# Side-chain replacements in a minibinder for a Laccaria protein

The target was a tyrosinase C-terminal domain-containing protein from Laccaria.

Target sequence: MNFWDWTARIECEKYELGQSYTVIVFLGEVPEDPMDWLICPQFVGAHHAMVDSGRGPVLEEGFVHLSTAIAERSHLGSLEPKAVEPYLKKNLNWRVQKKDDSAAQLNSLEVCIFATRMIYPPDSHFPVPAEKRRFGSITHGRQGGCRSL

Starting binder: GLTPEEFAEMLAEKAEEIKEKFKNASEQAQYDLLIKEIQALVEDYVKKNDLEMEVYDEDNYPAIKVLKKSGKPLLEAELQLKGDRFPLYIYLIQ

Co-folded model of the target and the binder:
Amino acid sequence: MNFWDWTARIECEKYELGQSYTVIVFLGEVPEDPMDWLICPQFVGAHHAMVDSGRGPVLEEGFVHLSTAIAERSHLGSLEPKAVEPYLKKNLNWRVQKKDDSAAQLNSLEVCIFATRMIYPPDSHFPVPAEKRRFGSITHGRQGGCRSL
Amino acid sequence: GLTPEEFAEMLAEKAEEIKEKFKNASEQAQYDLLIKEIQALVEDYVKKNDLEMEVYDEDNYPAIKVLKKSGKPLLEAELQLKGDRFPLYIYLIQ
Repeated sequence: MNFWDWTARIECEKYELGQSYTVIVFLGEVPEDPMDWLICPQFVGAHHAMVDSGRGPVLEEGFVHLSTAIAERSHLGSLEPKAVEPYLKKNLNWRVQKKDDSAAQLNSLEVCIFATRMIYPPDSHFPVPAEKRRFGSITHGRQGGCRSL
Repeated sequence: GLTPEEFAEMLAEKAEEIKEKFKNASEQAQYDLLIKEIQALVEDYVKKNDLEMEVYDEDNYPAIKVLKKSGKPLLEAELQLKGDRFPLYIYLIQ
């Protein structure tokens, strides 16, 4: 038995904004008012970047798990890449929120989607990763998306 | 300003306020709201008291530490998303 586990990897230059920020991931239409972003039905999860008084270049990296939200909201019946890739191309969105809840833009931001095929070894109750795939095309060409396919 | 003990009490009170105010939001939303708010309060506290903070990004137990400039830890706040609905654990360090 195997299944696919979907994640968004969030990367940026840690000190670009000079303050702490939150990268918020959504499935569906993002509300206009940033005050609604963390509490709206489209919300999936967030990465919280803690920024001290240091300076760059320093890579900030975080992960937002997508599989449960896709399974619950997409009505796809499958988490296979053939089904999920077009769904995420259409519905995946992200925003950056500052400490005061206002919107920000991270020019260094790259959100990239990965899927890991998980399998159960013979006689095991625990799945292991068999294959990890990068889906650069899901976000490529968008502000804050992957710079390469 | 506030002692570490008084600040820990304020954090616990804020966590309860968030749980009540957003009790109808998803667990993930309540968790992320709590992290964001606690992080902001710690940032303000360390700035006002000439202290430092660190965030530990462990998959199961995210933690925020408050330290003296020397590196000596004063308190740690741990957040869990399971059990009794995102409990906040605060440890005063001597």

All structures and binding effects here came from computation rather than experiment.

## Round 1: p.Lys36Val

Binder Lys36, in helix 2, lay against target Gln97 and formed a salt bridge with Asp101. Valine was predicted to weaken binding, so lysine stayed. Short and uncharged, it only grazed target Thr22, Leu38 and His48, and losing the bridge probably mattered.

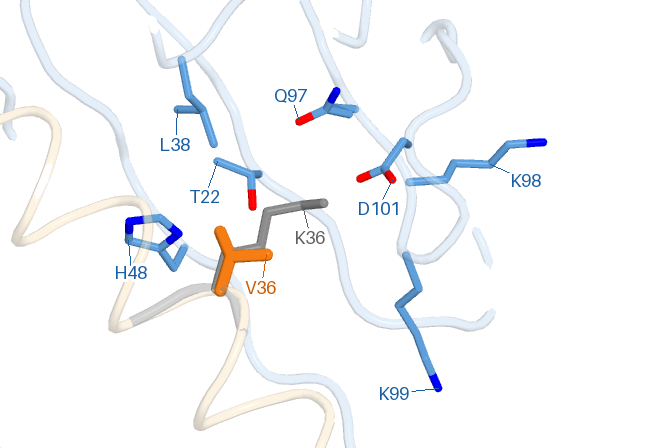
Binder p.Lys36Val near target Gln97 and Asp101, with the old side chain gray, the new one orange and target residues blue. Each close-up shows one of several predicted models, with close polar atoms joined by dashes; some don't hold up in repeat predictions, and the text doesn't count them.

## Round 2: p.Phe22Arg

In helix 1, binder Phe22 rested on target Ile39. Predicted binding weakened, and the replacement was dropped. Arginine still reached Ile39, but a charged group presumably suited this hydrocarbon neighbor less well.

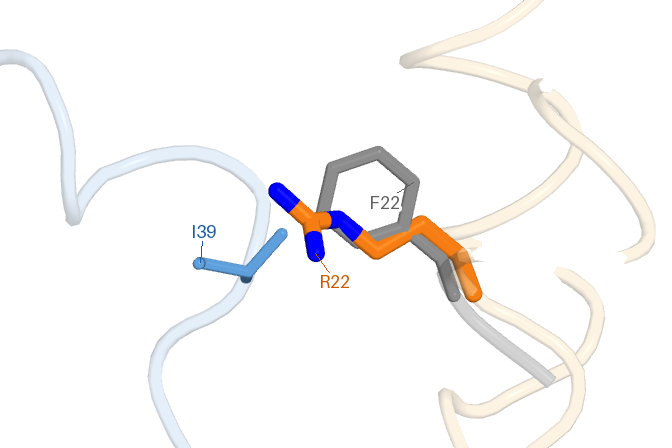
Binder p.Phe22Arg beside target Ile39.

## Round 3: p.Ala29Ser

Binder Ala29, in helix 2, touched target Phe43. Serine was predicted to strengthen binding and entered the working design. It met target Ile39 and hydrogen-bonded to the Leu38 backbone, a likely benefit of adding a hydroxyl with little bulk.

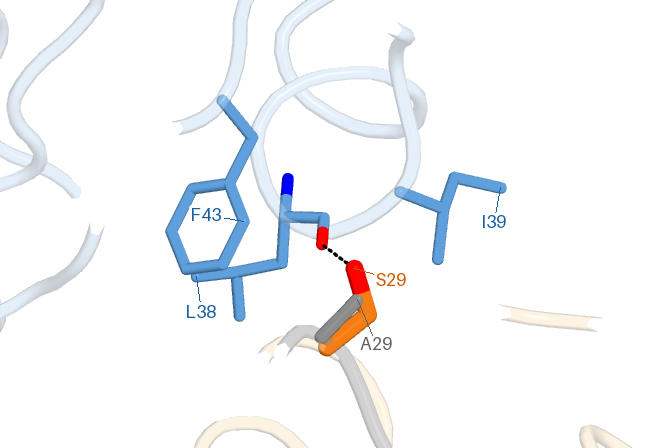
Binder p.Ala29Ser with target Leu38, Ile39 and Phe43.

## Round 4: p.Pro4Leu, p.Gln28Lys, p.Ser29Ala, p.Gln39Thr

Binder Gln28 touched target Phe43, Ser29 bonded to Leu38, and Gln39 met Met50, while Pro4 had no lasting contact. The set was predicted to weaken binding and was discarded. Binder Lys28 and Thr39 kept those partners, but Ala29 lacked the backbone bond and Lys36 lost hydrogen bonds too. Either loss could have contributed.

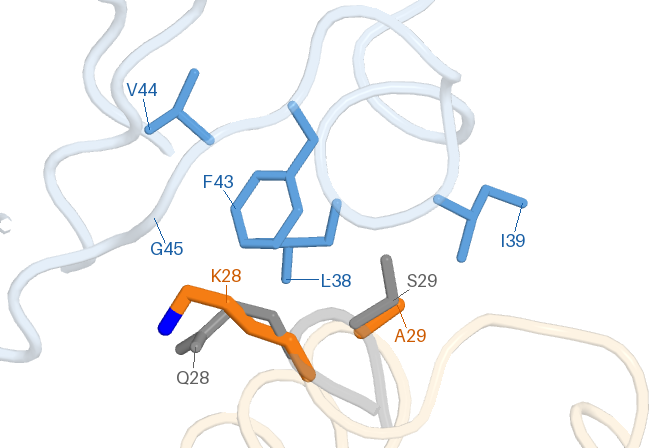
Binder p.Ser29Ala and p.Gln28Lys near target Leu38, Ile39 and Phe43.

## Round 5: p.Gln28Leu, p.Ile35Val, p.Gln39Leu, p.Glu43Leu

Binder Gln28, Ile35 and Gln39 touched target Phe43, His48 and Met50 respectively, while Glu43 bonded to Ser20 and paired with Lys99. These replacements were predicted to weaken binding greatly, and none was kept. Binder Leu43 barely reached the target, and both Glu43's and Asp44's salt bridges to target Lys99 vanished. Stripping that lysine of partners was a plausible cause, though not an isolated one.

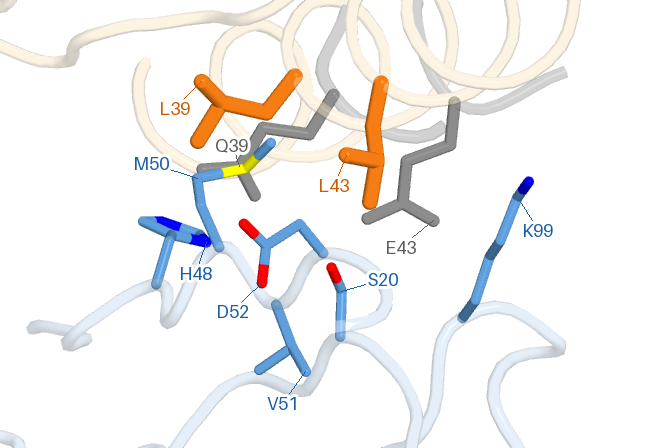
Binder p.Glu43Leu and p.Gln39Leu near target Ser20, Met50 and Lys99.

## Round 6: p.Leu33Phe, p.Gln39Phe

Binder Leu33 lay against target Leu38 and Ile39, and Gln39 against Met50. Predicted binding hardly moved, so the working design stood. Binder Phe33 lost target Ile39 while Phe39 added His48, perhaps an even trade.

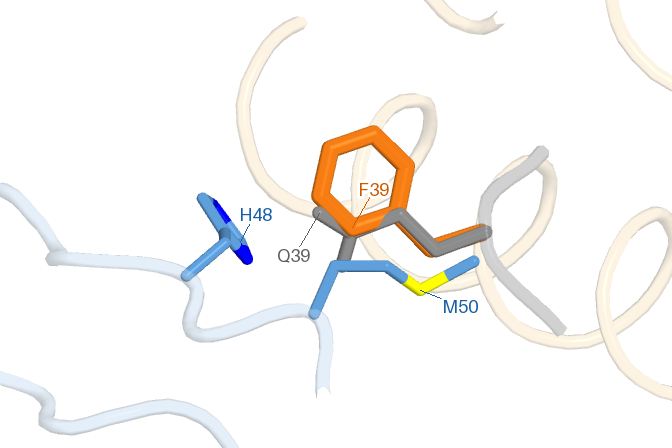
Binder p.Gln39Phe with target His48 and Met50.

## Round 7: p.Asp32Asn

Binder Asp32, in helix 2, touched target Phe43 and Ala46 and hydrogen-bonded to His48. Asparagine was predicted to leave binding about the same and was not adopted. The similarly sized amide kept the His48 bond, suggesting that the charge was dispensable.

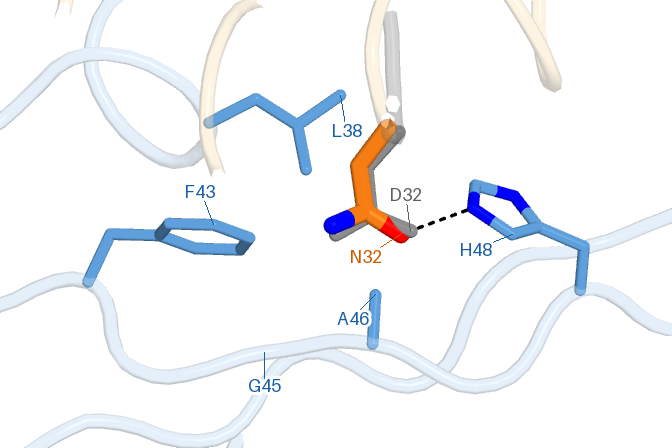
Binder p.Asp32Asn near target Phe43, Ala46 and His48.

## Round 8: p.Phe22Leu, p.Asp32Glu

Binder Phe22 covered target Ile39, and Asp32 bonded to His48. The pair was predicted to weaken binding sharply and was rejected. No reliable bound arrangement emerged, so contacts could not explain the loss.

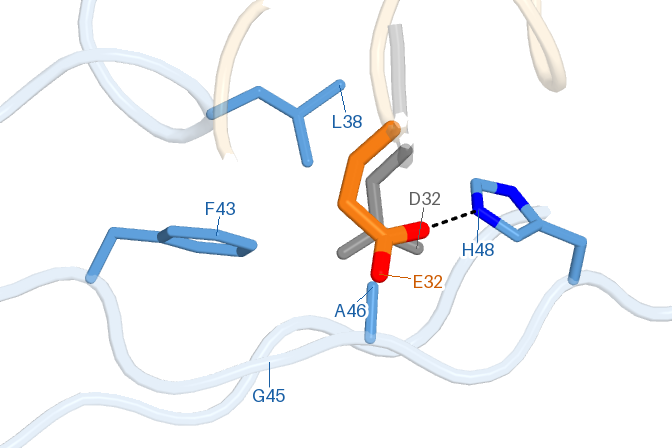
Binder p.Asp32Glu with target Phe43, Ala46 and His48.

## Round 9: p.Lys36His

Binder Lys36 bonded to target Gln97 and the Lys98 backbone, touched Lys99 and paired with Asp101. Histidine made little difference to predicted binding, and lysine remained. The ring hydrogen-bonded to target Thr22 and Asp101 and met Leu38 and Gln97, apparently compensating for the salt bridge as valine could not.

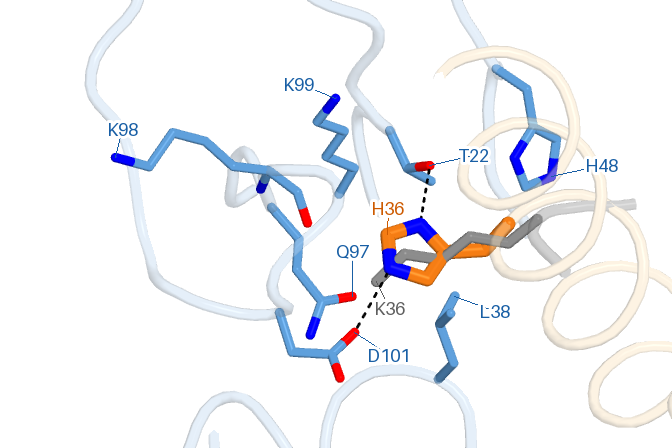
Binder p.Lys36His among target Thr22, Leu38, Gln97 and Asp101.

## Round 10: p.Asp32Glu

This time binder Asp32, beside target Phe43, Ala46 and His48, changed alone. Glutamate was predicted to weaken binding and was set aside. It kept the His48 bond and lost the Ala46 contact, but so had asparagine, leaving the difference unexplained.

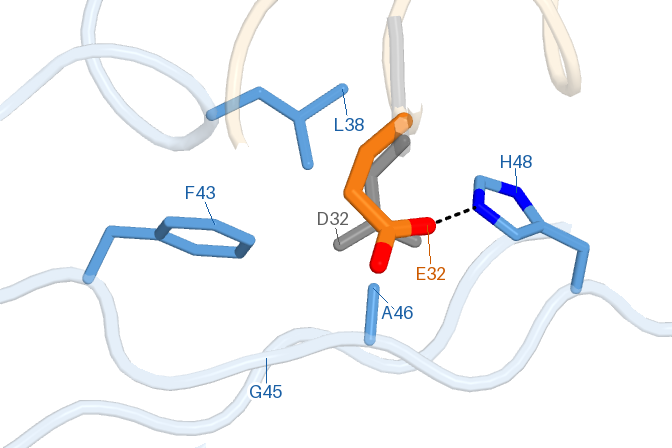
Binder p.Asp32Glu near target Phe43, Ala46 and His48.

## Round 11: p.Gln39Ser, p.Val55Ala, p.Tyr56Phe, p.Ala63Val

Binder Gln39 and the strand residue Val55 both touched target Met50, whereas Tyr56 and Ala63 had no steady partner. Together the replacements were predicted to strengthen binding, and all joined the working design. Binder Ser39 and Ala55 still met target Met50, while Phe56 and Val63 made no lasting contact. Smaller side chains may have fitted better around the methionine, but no single replacement could be credited.

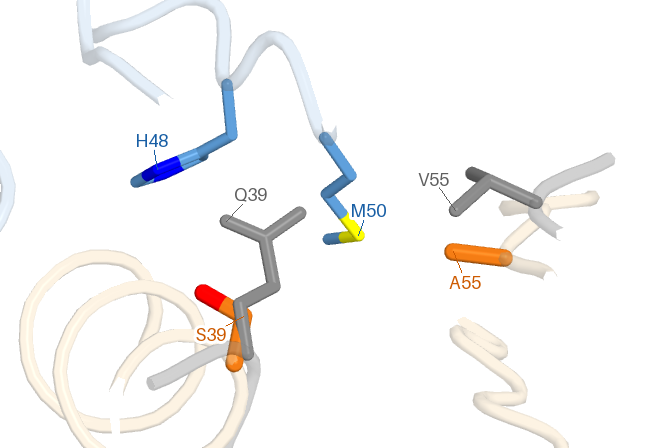
Binder p.Gln39Ser and p.Val55Ala with target His48 and Met50.

## Round 12: p.Asp32Asn, p.Lys36Glu

Binder Asp32 bonded to target His48, and Lys36 paired with Asp101. Predicted binding weakened drastically, and both replacements were discarded. The model found no trustworthy placement for the binder. Since Asn32 alone had been tolerated earlier, suspicion fell on Glu36, whose charge would repel target Asp101.

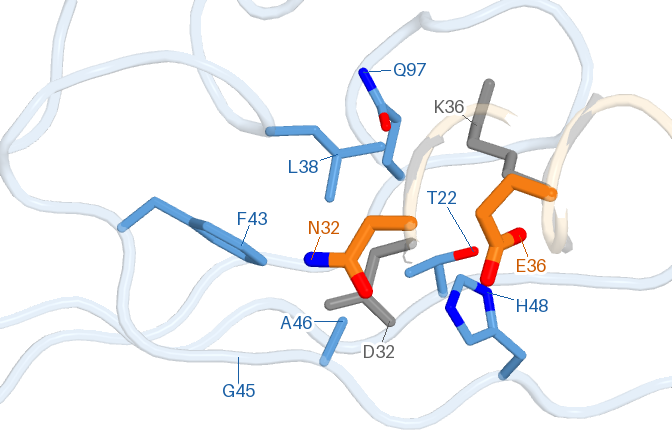
Binder p.Lys36Glu and p.Asp32Asn, overlaid on the earlier design's pose, near target His48 and Gln97.

## Round 13: p.Pro4Ile, p.Gln28Glu, p.Asp32Met, p.Asp50Gly

Binder Gln28 touched target Phe43 and Asp32 bonded to His48, while Pro4 and Asp50 lacked steady contacts. Binding was predicted to stay roughly level, and the set was not retained. Binder Glu28 still met target Phe43, and Met32 lay against Ala46 and His48 without a hydrogen bond. Binder Ser39 gained one to His48, possibly making up for it.

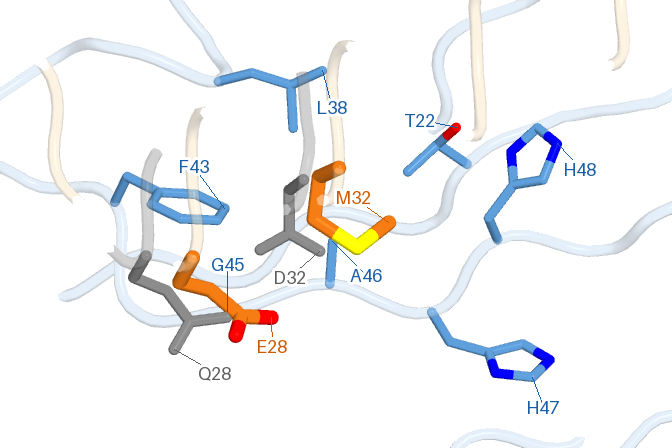
Binder p.Asp32Met and p.Gln28Glu near target Phe43, Ala46 and His48.

## Round 14: p.Asp32Thr, p.Ile35Tyr, p.Lys36Gln, p.Glu52Leu

Binder Asp32 and Ile35 contacted target His48, Lys36 paired with Asp101, and Glu52 bonded to target Ser53. The combination was predicted to weaken binding and was dropped. Binder Tyr35 kept target His48, but Thr32 and Leu52 lost their predecessors' hydrogen bonds. Binder Gln36 bonded to target Thr22 and Gln97 yet, unlike histidine, missed Asp101. These losses may have added up.

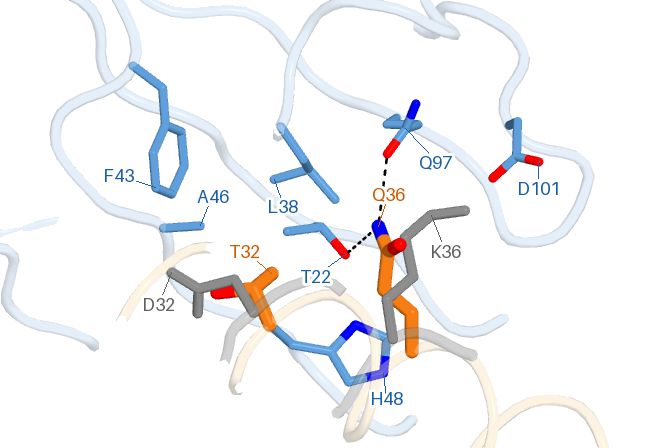
Binder p.Lys36Gln and p.Asp32Thr near target Thr22, His48, Gln97 and Asp101.

## Round 15: p.Gln28Leu

Binder Gln28, in helix 2, rested on target Phe43. With leucine, predicted binding weakened, so glutamine stayed. Leucine kept that contact, but binder Phe22 lost target Ile39, hinting at an indirect cost.

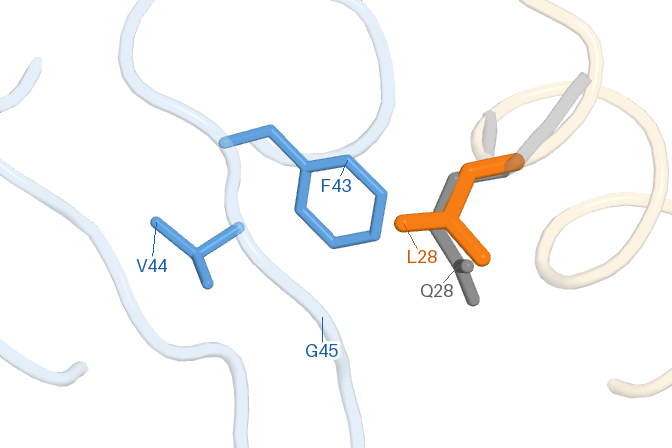
Binder p.Gln28Leu beside target Phe43, Val44 and Gly45.

## Round 16: p.Ser26Arg, p.Met53Ser

Binder Ser26, in a loop, had no steady contact, and Met53, in strand 1, touched target Met50. The pair was predicted to strengthen binding and was carried forward. Binder Arg26 hydrogen-bonded to the backbones of target Cys40, Pro41 and Phe43, despite the like charge of Arg73 nearby. Binder Ser53 made backbone bonds with target Ser53, and binder Ala55 gained one to Lys14. Arginine's long reach and several donors suit backbone carbonyls, but either replacement could have driven the gain.

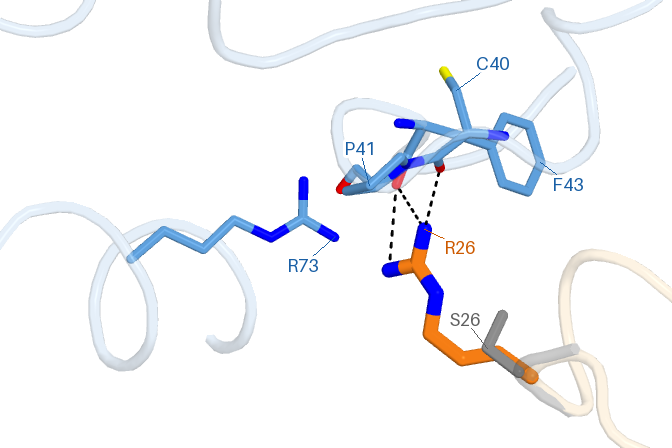
Binder p.Ser26Arg with target Cys40, Pro41, Phe43 and Arg73.

## Round 17: p.Gln28Val, p.Glu37Lys, p.Ala40Arg, p.Glu43Pro

Binder Gln28 touched target Phe43, Glu37 sat near the like-charged Asp101, Ala40 met Lys99, and Glu43 engaged Gln19, Ser20 and Lys99. This set was predicted to weaken binding and was rejected. The binder shifted, with Arg40 gaining several hydrogen bonds and a salt bridge to target Asp101, while Pro43 met only Met50. Losing Glu43's partners and putting proline in a helix may have outweighed those gains.

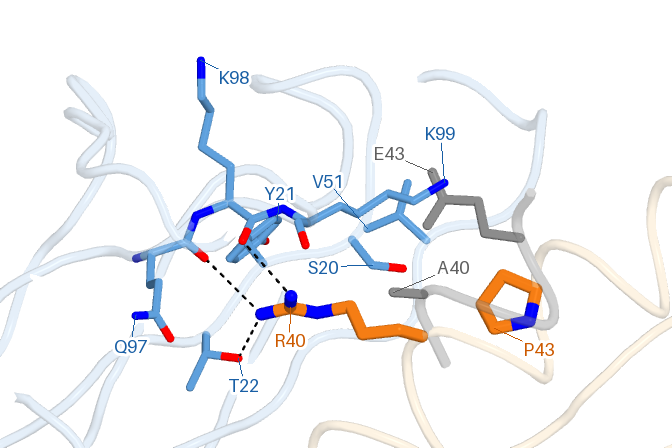
Binder p.Ala40Arg and p.Glu43Pro near target Ser20, Thr22 and Lys99.

## Round 18: p.Asp32Glu, p.Lys47Leu, p.Asp57Arg, p.Ile64Val

Binder Asp32 bonded to target His48, Lys47 sat near Lys99, Asp57 grazed Met50, and Ile64 lay against it. Predicted binding was essentially unchanged, so the working design stood. Binder Glu32 kept its bond, Leu47 removed a like-charge pairing, Arg57 bonded to the target His48 backbone, and Val64 barely reached Met50. Gains and losses possibly cancelled.

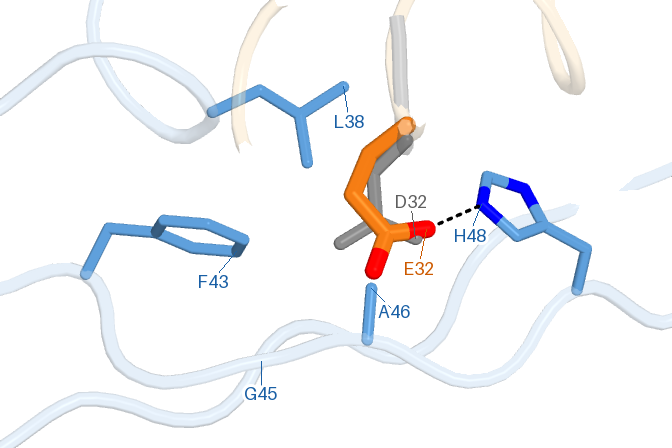
Binder p.Asp32Glu beside target Phe43 and His48.

## The resulting design

The best design, from round 16, carried p.Ser26Arg, p.Ala29Ser, p.Gln39Ser, p.Met53Ser, p.Val55Ala, p.Tyr56Phe and p.Ala63Val. It was predicted to bind far more strongly than the starting binder, with a confidently modelled interface.

Final binder: GLTPEEFAEMLAEKAEEIKEKFKNAREQSQYDLLIKEISALVEDYVKKNDLESEAFDEDNYPVIKVLKKSGKPLLEAELQLKGDRFPLYIYLIQ

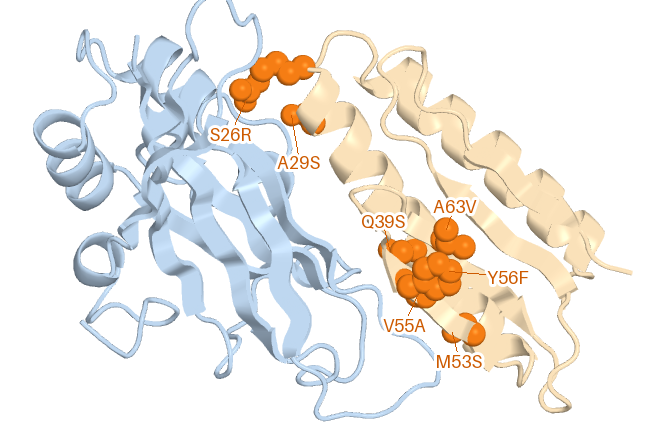
The final complex, target pale blue and binder pale orange, with side chains that differ from the start as orange spheres.

## What the predictions favored

Binder helix 2 carried most of the interface. The predictions favored a small hydroxyl at binder position 29 for the target Leu38 backbone, lysine or histidine at 36 for Asp101, and acids at 43 and 44 for Lys99. Aspartate or asparagine suited position 32 opposite target His48. Hydrophobic binder Phe22, Leu33 and Ile35 stayed against target Leu38, Ile39 and His48.

On the flanks, the predictions favored arginine at binder position 26 for the target backbone around Pro41, and small residues at 39, 53 and 55 near Met50 and Ser53, although these gains came only in combinations.

They disfavored arginine at binder position 22, leucine at 28, valine at 36 and, on its own, glutamate at 32. Sets that reversed the charge at 36 or removed Glu43 also weakened predicted binding.